# Fitting a Minibinder to a Charged Helical Surface

A surface rich in charge is awkward to bind: charged groups give up water reluctantly, and a side chain that attracts one neighbor may repel the next. The target here, a DnaK suppressor protein-like N-terminal domain-containing protein from Gammaproteobacteria, posed this problem, with nonpolar patches set among glutamates and arginines along its helices.

Target sequence: MTEVRTRLDWLKKRKAELEQRIEAIKRDYAEGLSADSSEQAIELENAEVLAEIQRLAVNELVDINQELRRLQQAQEDE

Starting 80-residue minibinder: DRKRRILKYYRILAIFQKIVMEFMRELEEEGGDGEEFEILMKIWDYLDKIIESMIEILLKGNVNPKDLKEDIEIIAEALR

This is the structural model for those sequences.
Amino acid sequence: MTEVRTRLDWLKKRKAELEQRIEAIKRDYAEGLSADSSEQAIELENAEVLAEIQRLAVNELVDINQELRRLQQAQEDE
Amino acid sequence: DRKRRILKYYRILAIFQKIVMEFMRELEEEGGDGEEFEILMKIWDYLDKIIESMIEILLKGNVNPKDLKEDIEIIAEALR
């Protein structure tokens, strides 16, 4: 019983942190682009790497949401 | 290049985090206790701190790949 509650709290915290990570990537991407073509080429290389990290974080968020729904159902059955 | 190397390390760390999550799922099914879950949660959190540091380096452009490589090798050795 206590373990289910502890895991729920932990997963909610991880979900919030992942959401913050995704938002930080979006915000920096919007701020980092410039009109200077040489600087833009460097920023595009960074954007490619950050886009992949964002994709992986979104996939992780899907997994965490599935686990949250599973544990929330178990708690409701109590 | 350094940025692609950081992406490689990120993928490795993300795999470790998924493995830790799978261990938690197995413990749930087997009736593991809270102490085992707490240890796994701490391991996951530590891995995530390294990932956040790597993302901060990418976002700010302050890259030192030698420090990241050493951290990754420590984690890989621990998982043997």

All structures and binding changes were predicted by computer rather than measured in the laboratory. At each step, a script made one or more mutations in the best design so far, and only improvements were carried forward.

## 1. Positions 17, 33 and 51

The first step changed glutamine 17 to methionine, aspartate 33 to asparagine and isoleucine 51 to asparagine. The old residues only grazed target Glu60, Glu3 and Arg21, respectively. The variant was predicted to bind worse. It could not be placed reliably on the target, leaving the cause unclear.

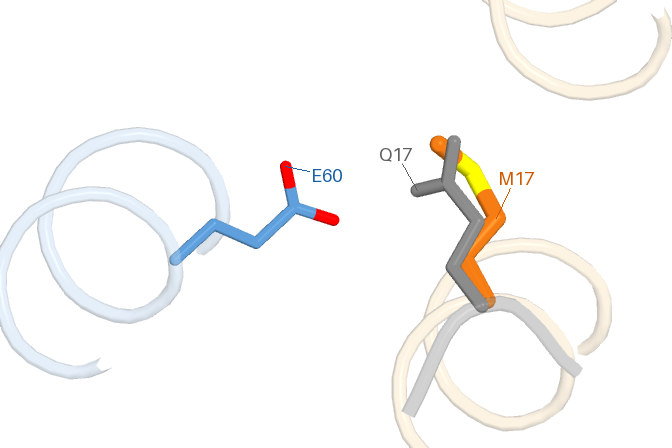
Glutamine 17 to methionine beside target Glu60, with the old side chain gray, the new one orange and the target blue. Dashes in these pictures mark polar contacts in a single prediction; the description keeps to bonds found in a majority of the models.

## 2. Positions 4, 14 and 28

In helix 1, the mutations were arginine 4 to glutamate, alanine 14 to glutamate and glutamate 28 to phenylalanine. Arg4 had no lasting partner, Ala14 brushed target Glu60, and Glu28 formed a salt bridge with target Arg7. Predicted binding was about the same. Phe28 lay against target Glu3, Val4, Arg7 and Leu71, while Glu14 met target Leu56 near Glu60. Added packing may have offset the lost bridge and new repulsion.

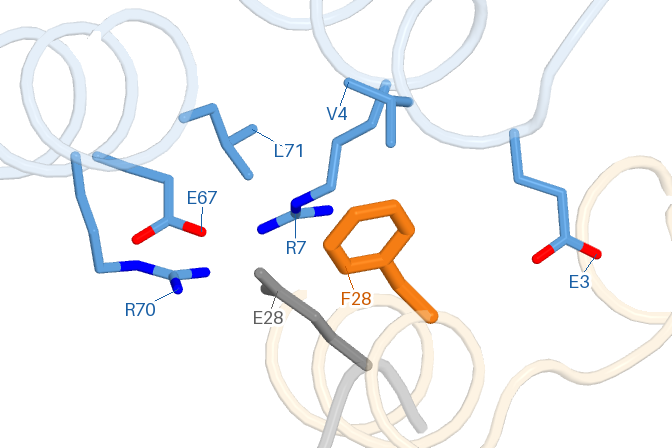
Glutamate 28 to phenylalanine, with target Glu3, Val4, Arg7 and Leu71.

## 3. Position 18

Changing lysine 18 to arginine altered a helix 1 residue that scarcely reached target Asp63. The modelled interaction held steady. Arg18 formed a salt bridge with Asp63, perhaps gaining no more than it cost to displace water.

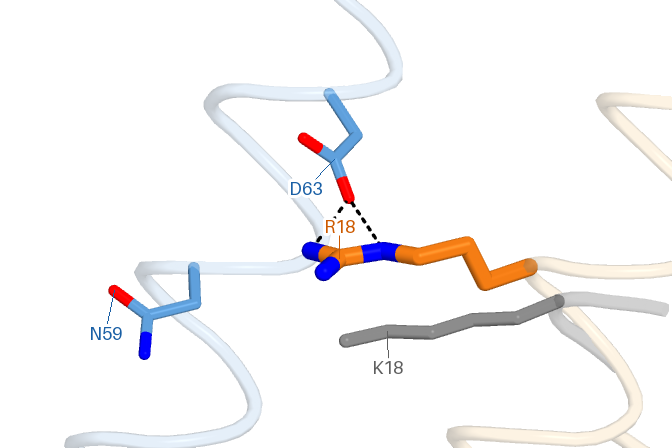
Lysine 18 to arginine, with target Asn59 and Asp63.

## 4. Positions 10, 25 and 45

This step changed tyrosine 10 to lysine, arginine 25 to methionine and aspartate 45 to tryptophan. Tyr10 had rested on target Ile53 and Leu56, Arg25 had paired with target Glu67, and Asp45 had bonded to target Trp10 and Arg14. The mutations were predicted to weaken binding greatly, and no dependable complex emerged. Placing a charge on a nonpolar patch was one plausible cause, but was never tested alone.

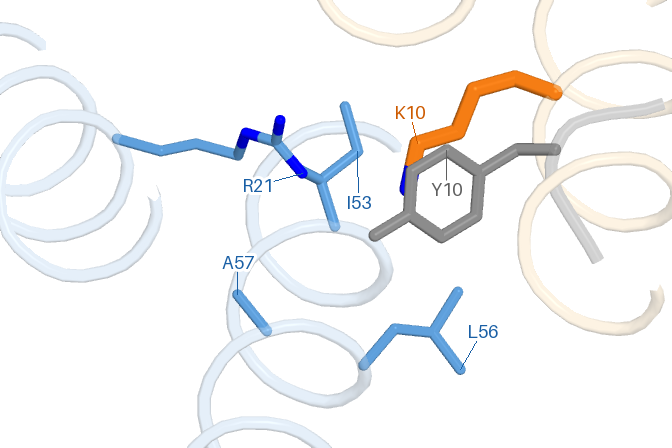
Tyrosine 10 to lysine, with target Arg21, Ile53, Leu56 and Ala57.

## 5. Positions 11 and 37

Next came arginine 11 to proline and phenylalanine 37 to tyrosine. Arg11 had bridged to target Glu52, and Phe37 had touched target Glu3 and Arg7. Predicted binding hardly changed. Pro11 made no stable contact and Tyr37 retained Arg7, suggesting that the bridge was dispensable.

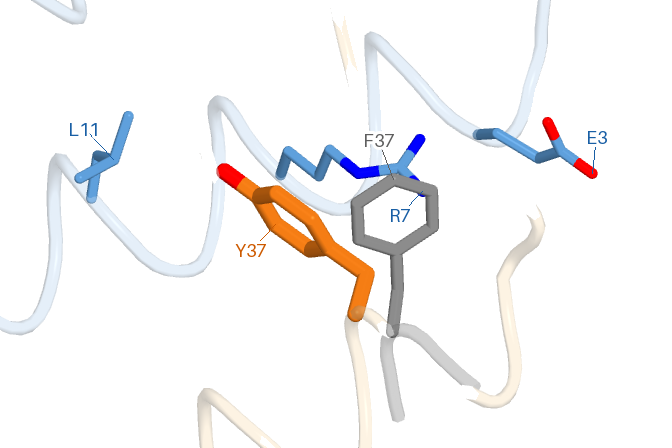
Phenylalanine 37 to tyrosine, with target Glu3, Arg7 and Leu11.

## 6. Positions 25 and 45

Arginine 25 to glutamate replaced a partner of target Glu67, and aspartate 45 to glutamine replaced one of target Trp10 and Arg14. The variant was predicted to bind about equally well. The binder shifted, Glu25 met target Arg7, and Gln45 had no regular partner. Neither old residue seemed essential, which pointed back to Lys10 or bulky Trp45 as suspects in step 4.

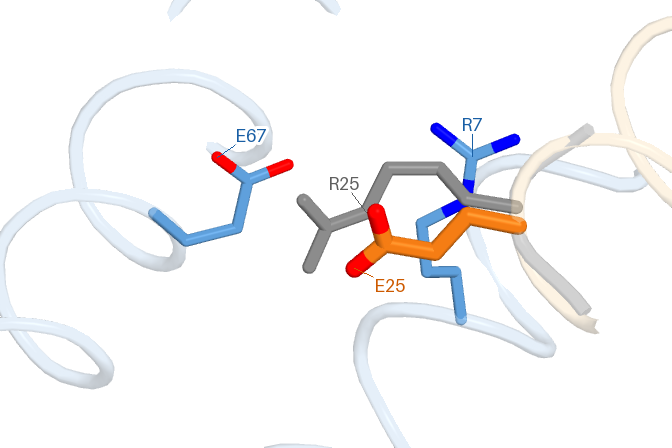
Arginine 25 to glutamate, with target Arg7 and Glu67 and the old binder overlaid on the new pose.

## 7. Positions 24 and 34

The mutations were methionine 24 to leucine, against target Trp10, and glycine 34 to histidine, where the loop backbone hydrogen-bonded to target Glu3. The modelled interaction was essentially unchanged. Leu24 kept the Trp10 contact, as might be expected of a similarly nonpolar residue, and His34 exchanged the hydrogen bond for packing against Glu3.

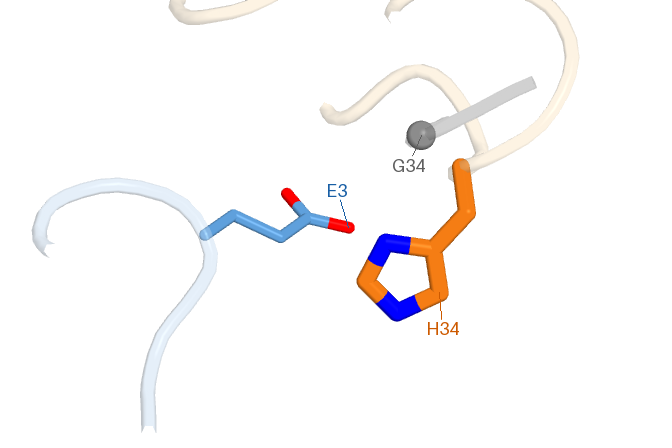
Glycine 34 to histidine, with target Glu3.

## 8. Positions 51 and 59

This step combined isoleucine 51 to threonine with leucine 59 to arginine. Ile51 had skimmed target Arg21, while Leu59, in a loop, lay on target Asp28 and Leu50. Predicted binding stayed level. Both new residues kept those contacts, and Arg59 added a salt bridge to Asp28 without evident benefit.

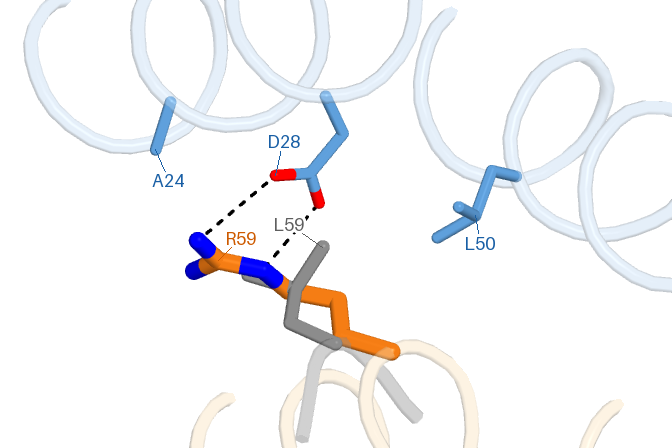
Leucine 59 to arginine, with target Ala24, Asp28 and Leu50.

## 9. Position 51

Isoleucine 51 to tyrosine enlarged the helix 2 residue that lightly touched target Arg21. The mutation was predicted to impair binding. No reliable arrangement was found, possibly because the ring was too large for a space that accepted isoleucine and threonine.

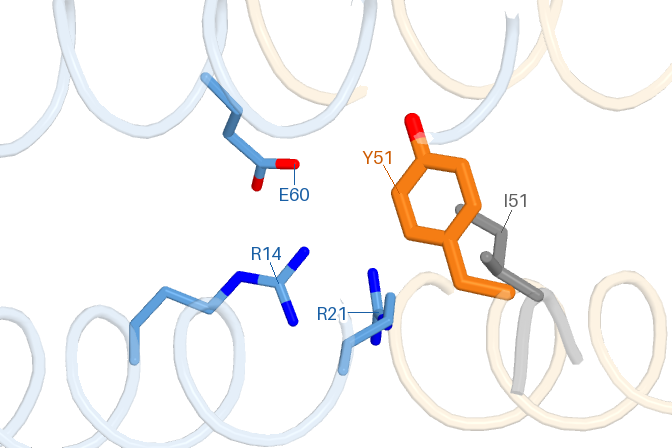
Isoleucine 51 to tyrosine, with target Arg14, Arg21 and Glu60.

## 10. Position 33

Aspartate 33 to arginine reversed a loop charge in glancing contact with target Glu3. The variant was predicted to bind better and became the best design so far.

Arg33 found no fixed partner, but binder Arg2 engaged target Glu45 and Asn46, and binder Lys3 met target Glu48. These contacts had also appeared in step 2 without a net gain, so they did not fully explain the result. A positive charge may have suited the acidic target overall; the neutral asparagine of step 1 could not be judged apart from its companions.

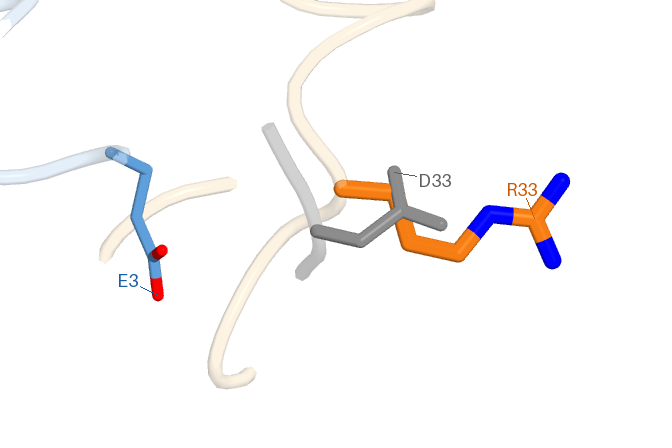
Aspartate 33 to arginine, with target Glu3.

## 11. Position 11

With Arg33 retained, arginine 11 to lysine altered a salt-bridge partner of target Glu52. The modelled interaction remained comparable. Lys11 settled against target Leu56, again suggesting a tolerant position.

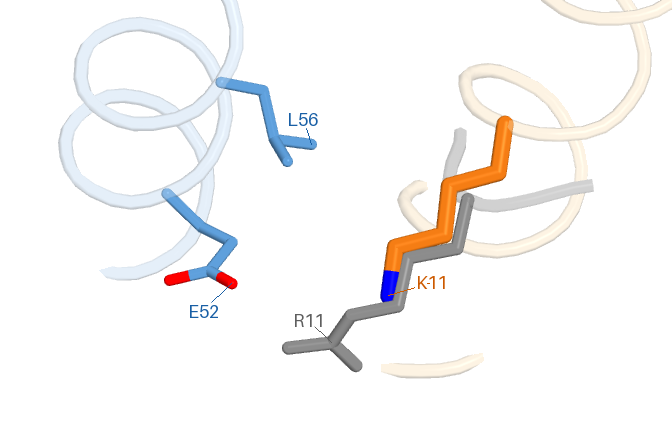
Arginine 11 to lysine, with target Glu52 and Leu56.

## 12. Positions 21, 38 and 41

This step changed methionine 21 to arginine, glutamate 38 to glutamine and methionine 41 to glutamate. The methionines, on helices 1 and 2, had both pressed against target Trp10; Glu38 had no consistent contact. The modelled interaction became far stronger, and all three mutations were kept.

Binder Arg21 still lay against Trp10 and also formed a salt bridge with target Glu67. Glu41 only grazed Trp10, and Gln38 remained unpaired. Arginine can cover an aromatic ring while reaching a nearby acid, making it a likely contributor, although no variant isolated it.

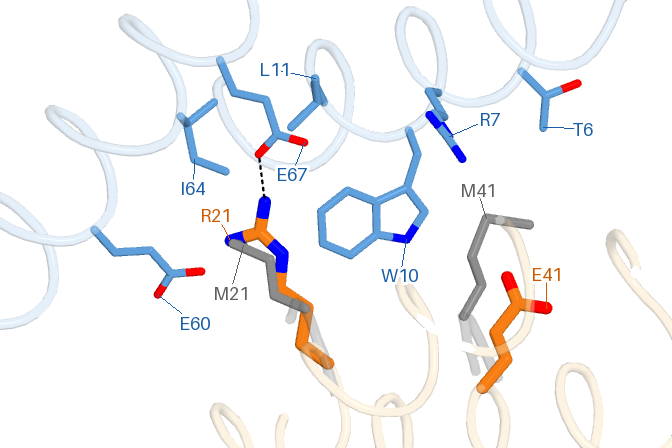
Methionine 21 to arginine and methionine 41 to glutamate, with target Arg7, Trp10, Glu60, Ile64 and Glu67.

## 13. Positions 2 and 60

The mutations were arginine 2 to valine and lysine 60 to asparagine. Arg2 had bonded to target Glu45 and Asn46. Lys60, in a loop, had hydrogen-bonded to the target backbone at Asp28 and Gly32 and touched target Glu43. The variant was predicted to bind far worse. Neither replacement held a contact and the binder moved, suggesting that one or both long, basic residues had anchored it.

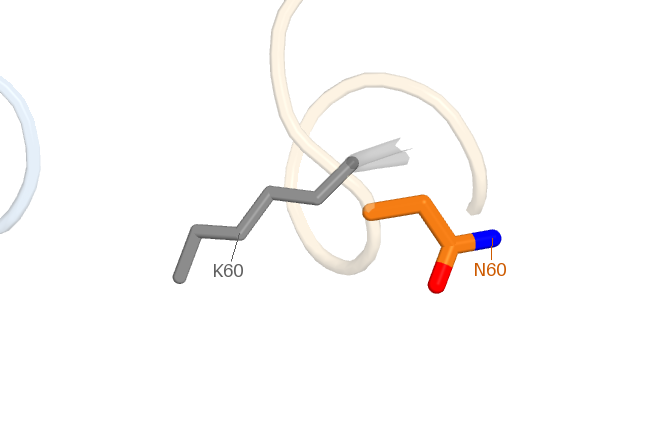
Lysine 60 to asparagine, with the old binder overlaid on the new pose and no target residue near enough to draw.

## 14. Positions 44 and 51

Tryptophan 44 to phenylalanine and isoleucine 51 to valine reduced two side chains on helix 2. Trp44 had contacted target Trp10 and Arg14, while Ile51 just reached target Arg21. The pair was predicted to improve binding and was carried forward.

Phe44 kept both partners, and Val51 packed against target Arg21. Elsewhere, binder Arg21 bridged to target Glu60 and Asp63, and binder Met24 regained contact with Trp10. Less bulk may have let the helices seat more closely, though the two effects were not separated.

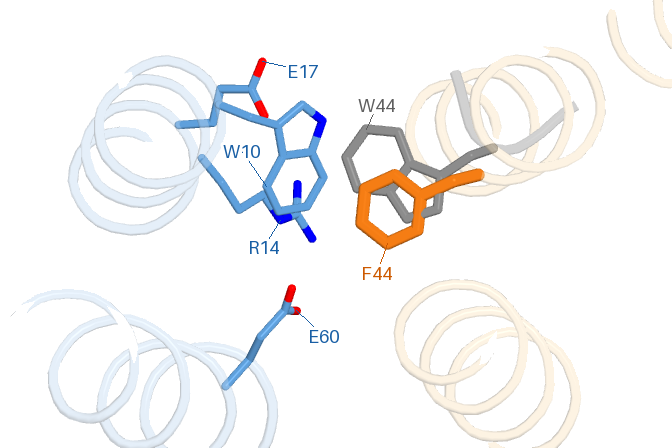
Tryptophan 44 to phenylalanine, with target Trp10, Arg14, Glu17 and Glu60.

## 15. Positions 3, 51 and 69

This step changed lysine 3 to arginine, valine 51 to methionine and lysine 69 to glutamate. Lys3 had paired with target Glu48, Val51 had rested on target Arg21, and Lys69, on helix 3, had no persistent contact. The modelled interaction became much weaker.

Arg3 turned to target Asn46, binder Arg2 lost its bonds to the target, and Met51 only brushed target Arg21. Rearranged pairing, extra bulk or reduced positive charge could each have contributed.

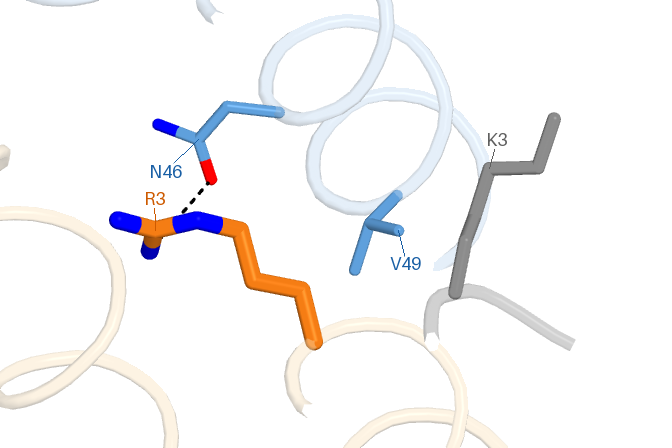
Lysine 3 to arginine, with target Asn46 and Val49 and the old binder overlaid on the new pose.

## 16. Positions 4, 34 and 59

Arginine 4 to methionine and glycine 34 to leucine accompanied leucine 59 to arginine. Of the old residues, only Leu59 had a regular partner, target Asp28. The combination was predicted to weaken binding.

Met4 stayed unengaged, and Leu34 grazed the target's N-terminus. Arg59 bridged to Asp28, while binder Lys60 lost a hydrogen bond to that residue. Disturbed loops may have been responsible, but Arg59 had been tolerated in step 8 and could not be singled out.

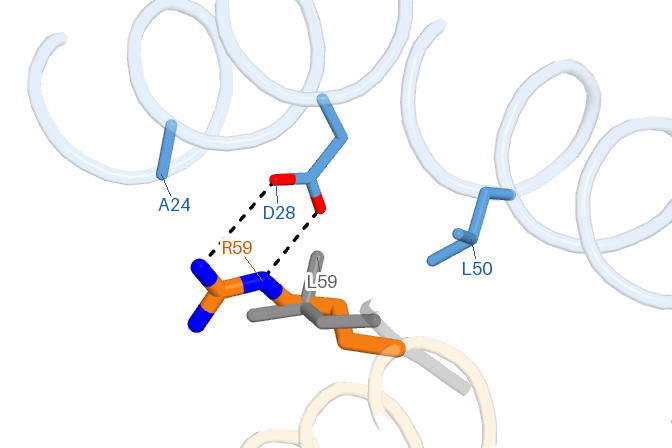
Leucine 59 to arginine, with target Ala24, Asp28 and Leu50.

## The resulting design and the target's preferences

The best design overall came from step 14 and was predicted to bind far better than the start. Its new residues were Arg21, Arg33, Gln38, Glu41, Phe44 and Val51.

Final sequence: DRKRRILKYYRILAIFQKIVREFMRELEEEGGRGEEFQILEKIFDYLDKIVESMIEILLKGNVNPKDLKEDIEIIAEALR

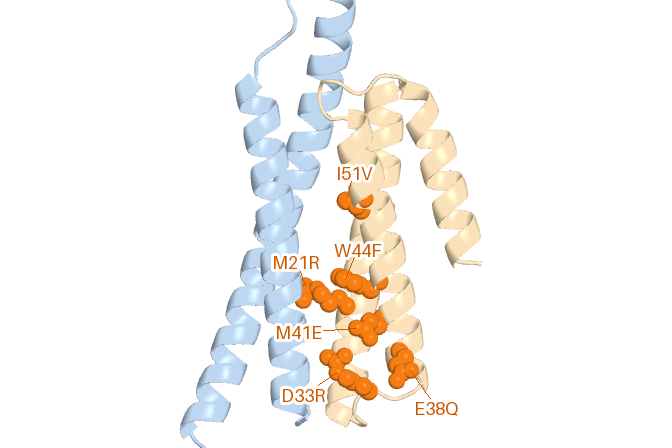
The final complex, with the target pale blue, the binder pale orange and side chains that differ from the start as orange spheres.

The predictions favored nonpolar packing bordered by complementary charges. Binder Ile6, Leu7, Tyr10, Ile55 and Leu58 covered target Val49, Leu50, Ile53 and Leu56. Nearby, the binder's long, basic Arg2, Lys3 and Lys60 engaged target Glu45, Glu48 and Asp28, while its acidic Glu28, Asp48 and Glu52 paired with the target's arginines. Around target Trp10, the favored combination was nonpolar Met24, aromatic Phe44 and an arginine at binder position 21 that also reached neighboring acids. Binder position 33 favored arginine over aspartate, and position 51 a compact, β-branched residue.

The predictions argued against bulk at position 51 and, less certainly because the mutations came in groups, against replacing binder Arg2, Lys3, Tyr10 or Lys60. An extra salt bridge was not in itself enough to strengthen predicted binding.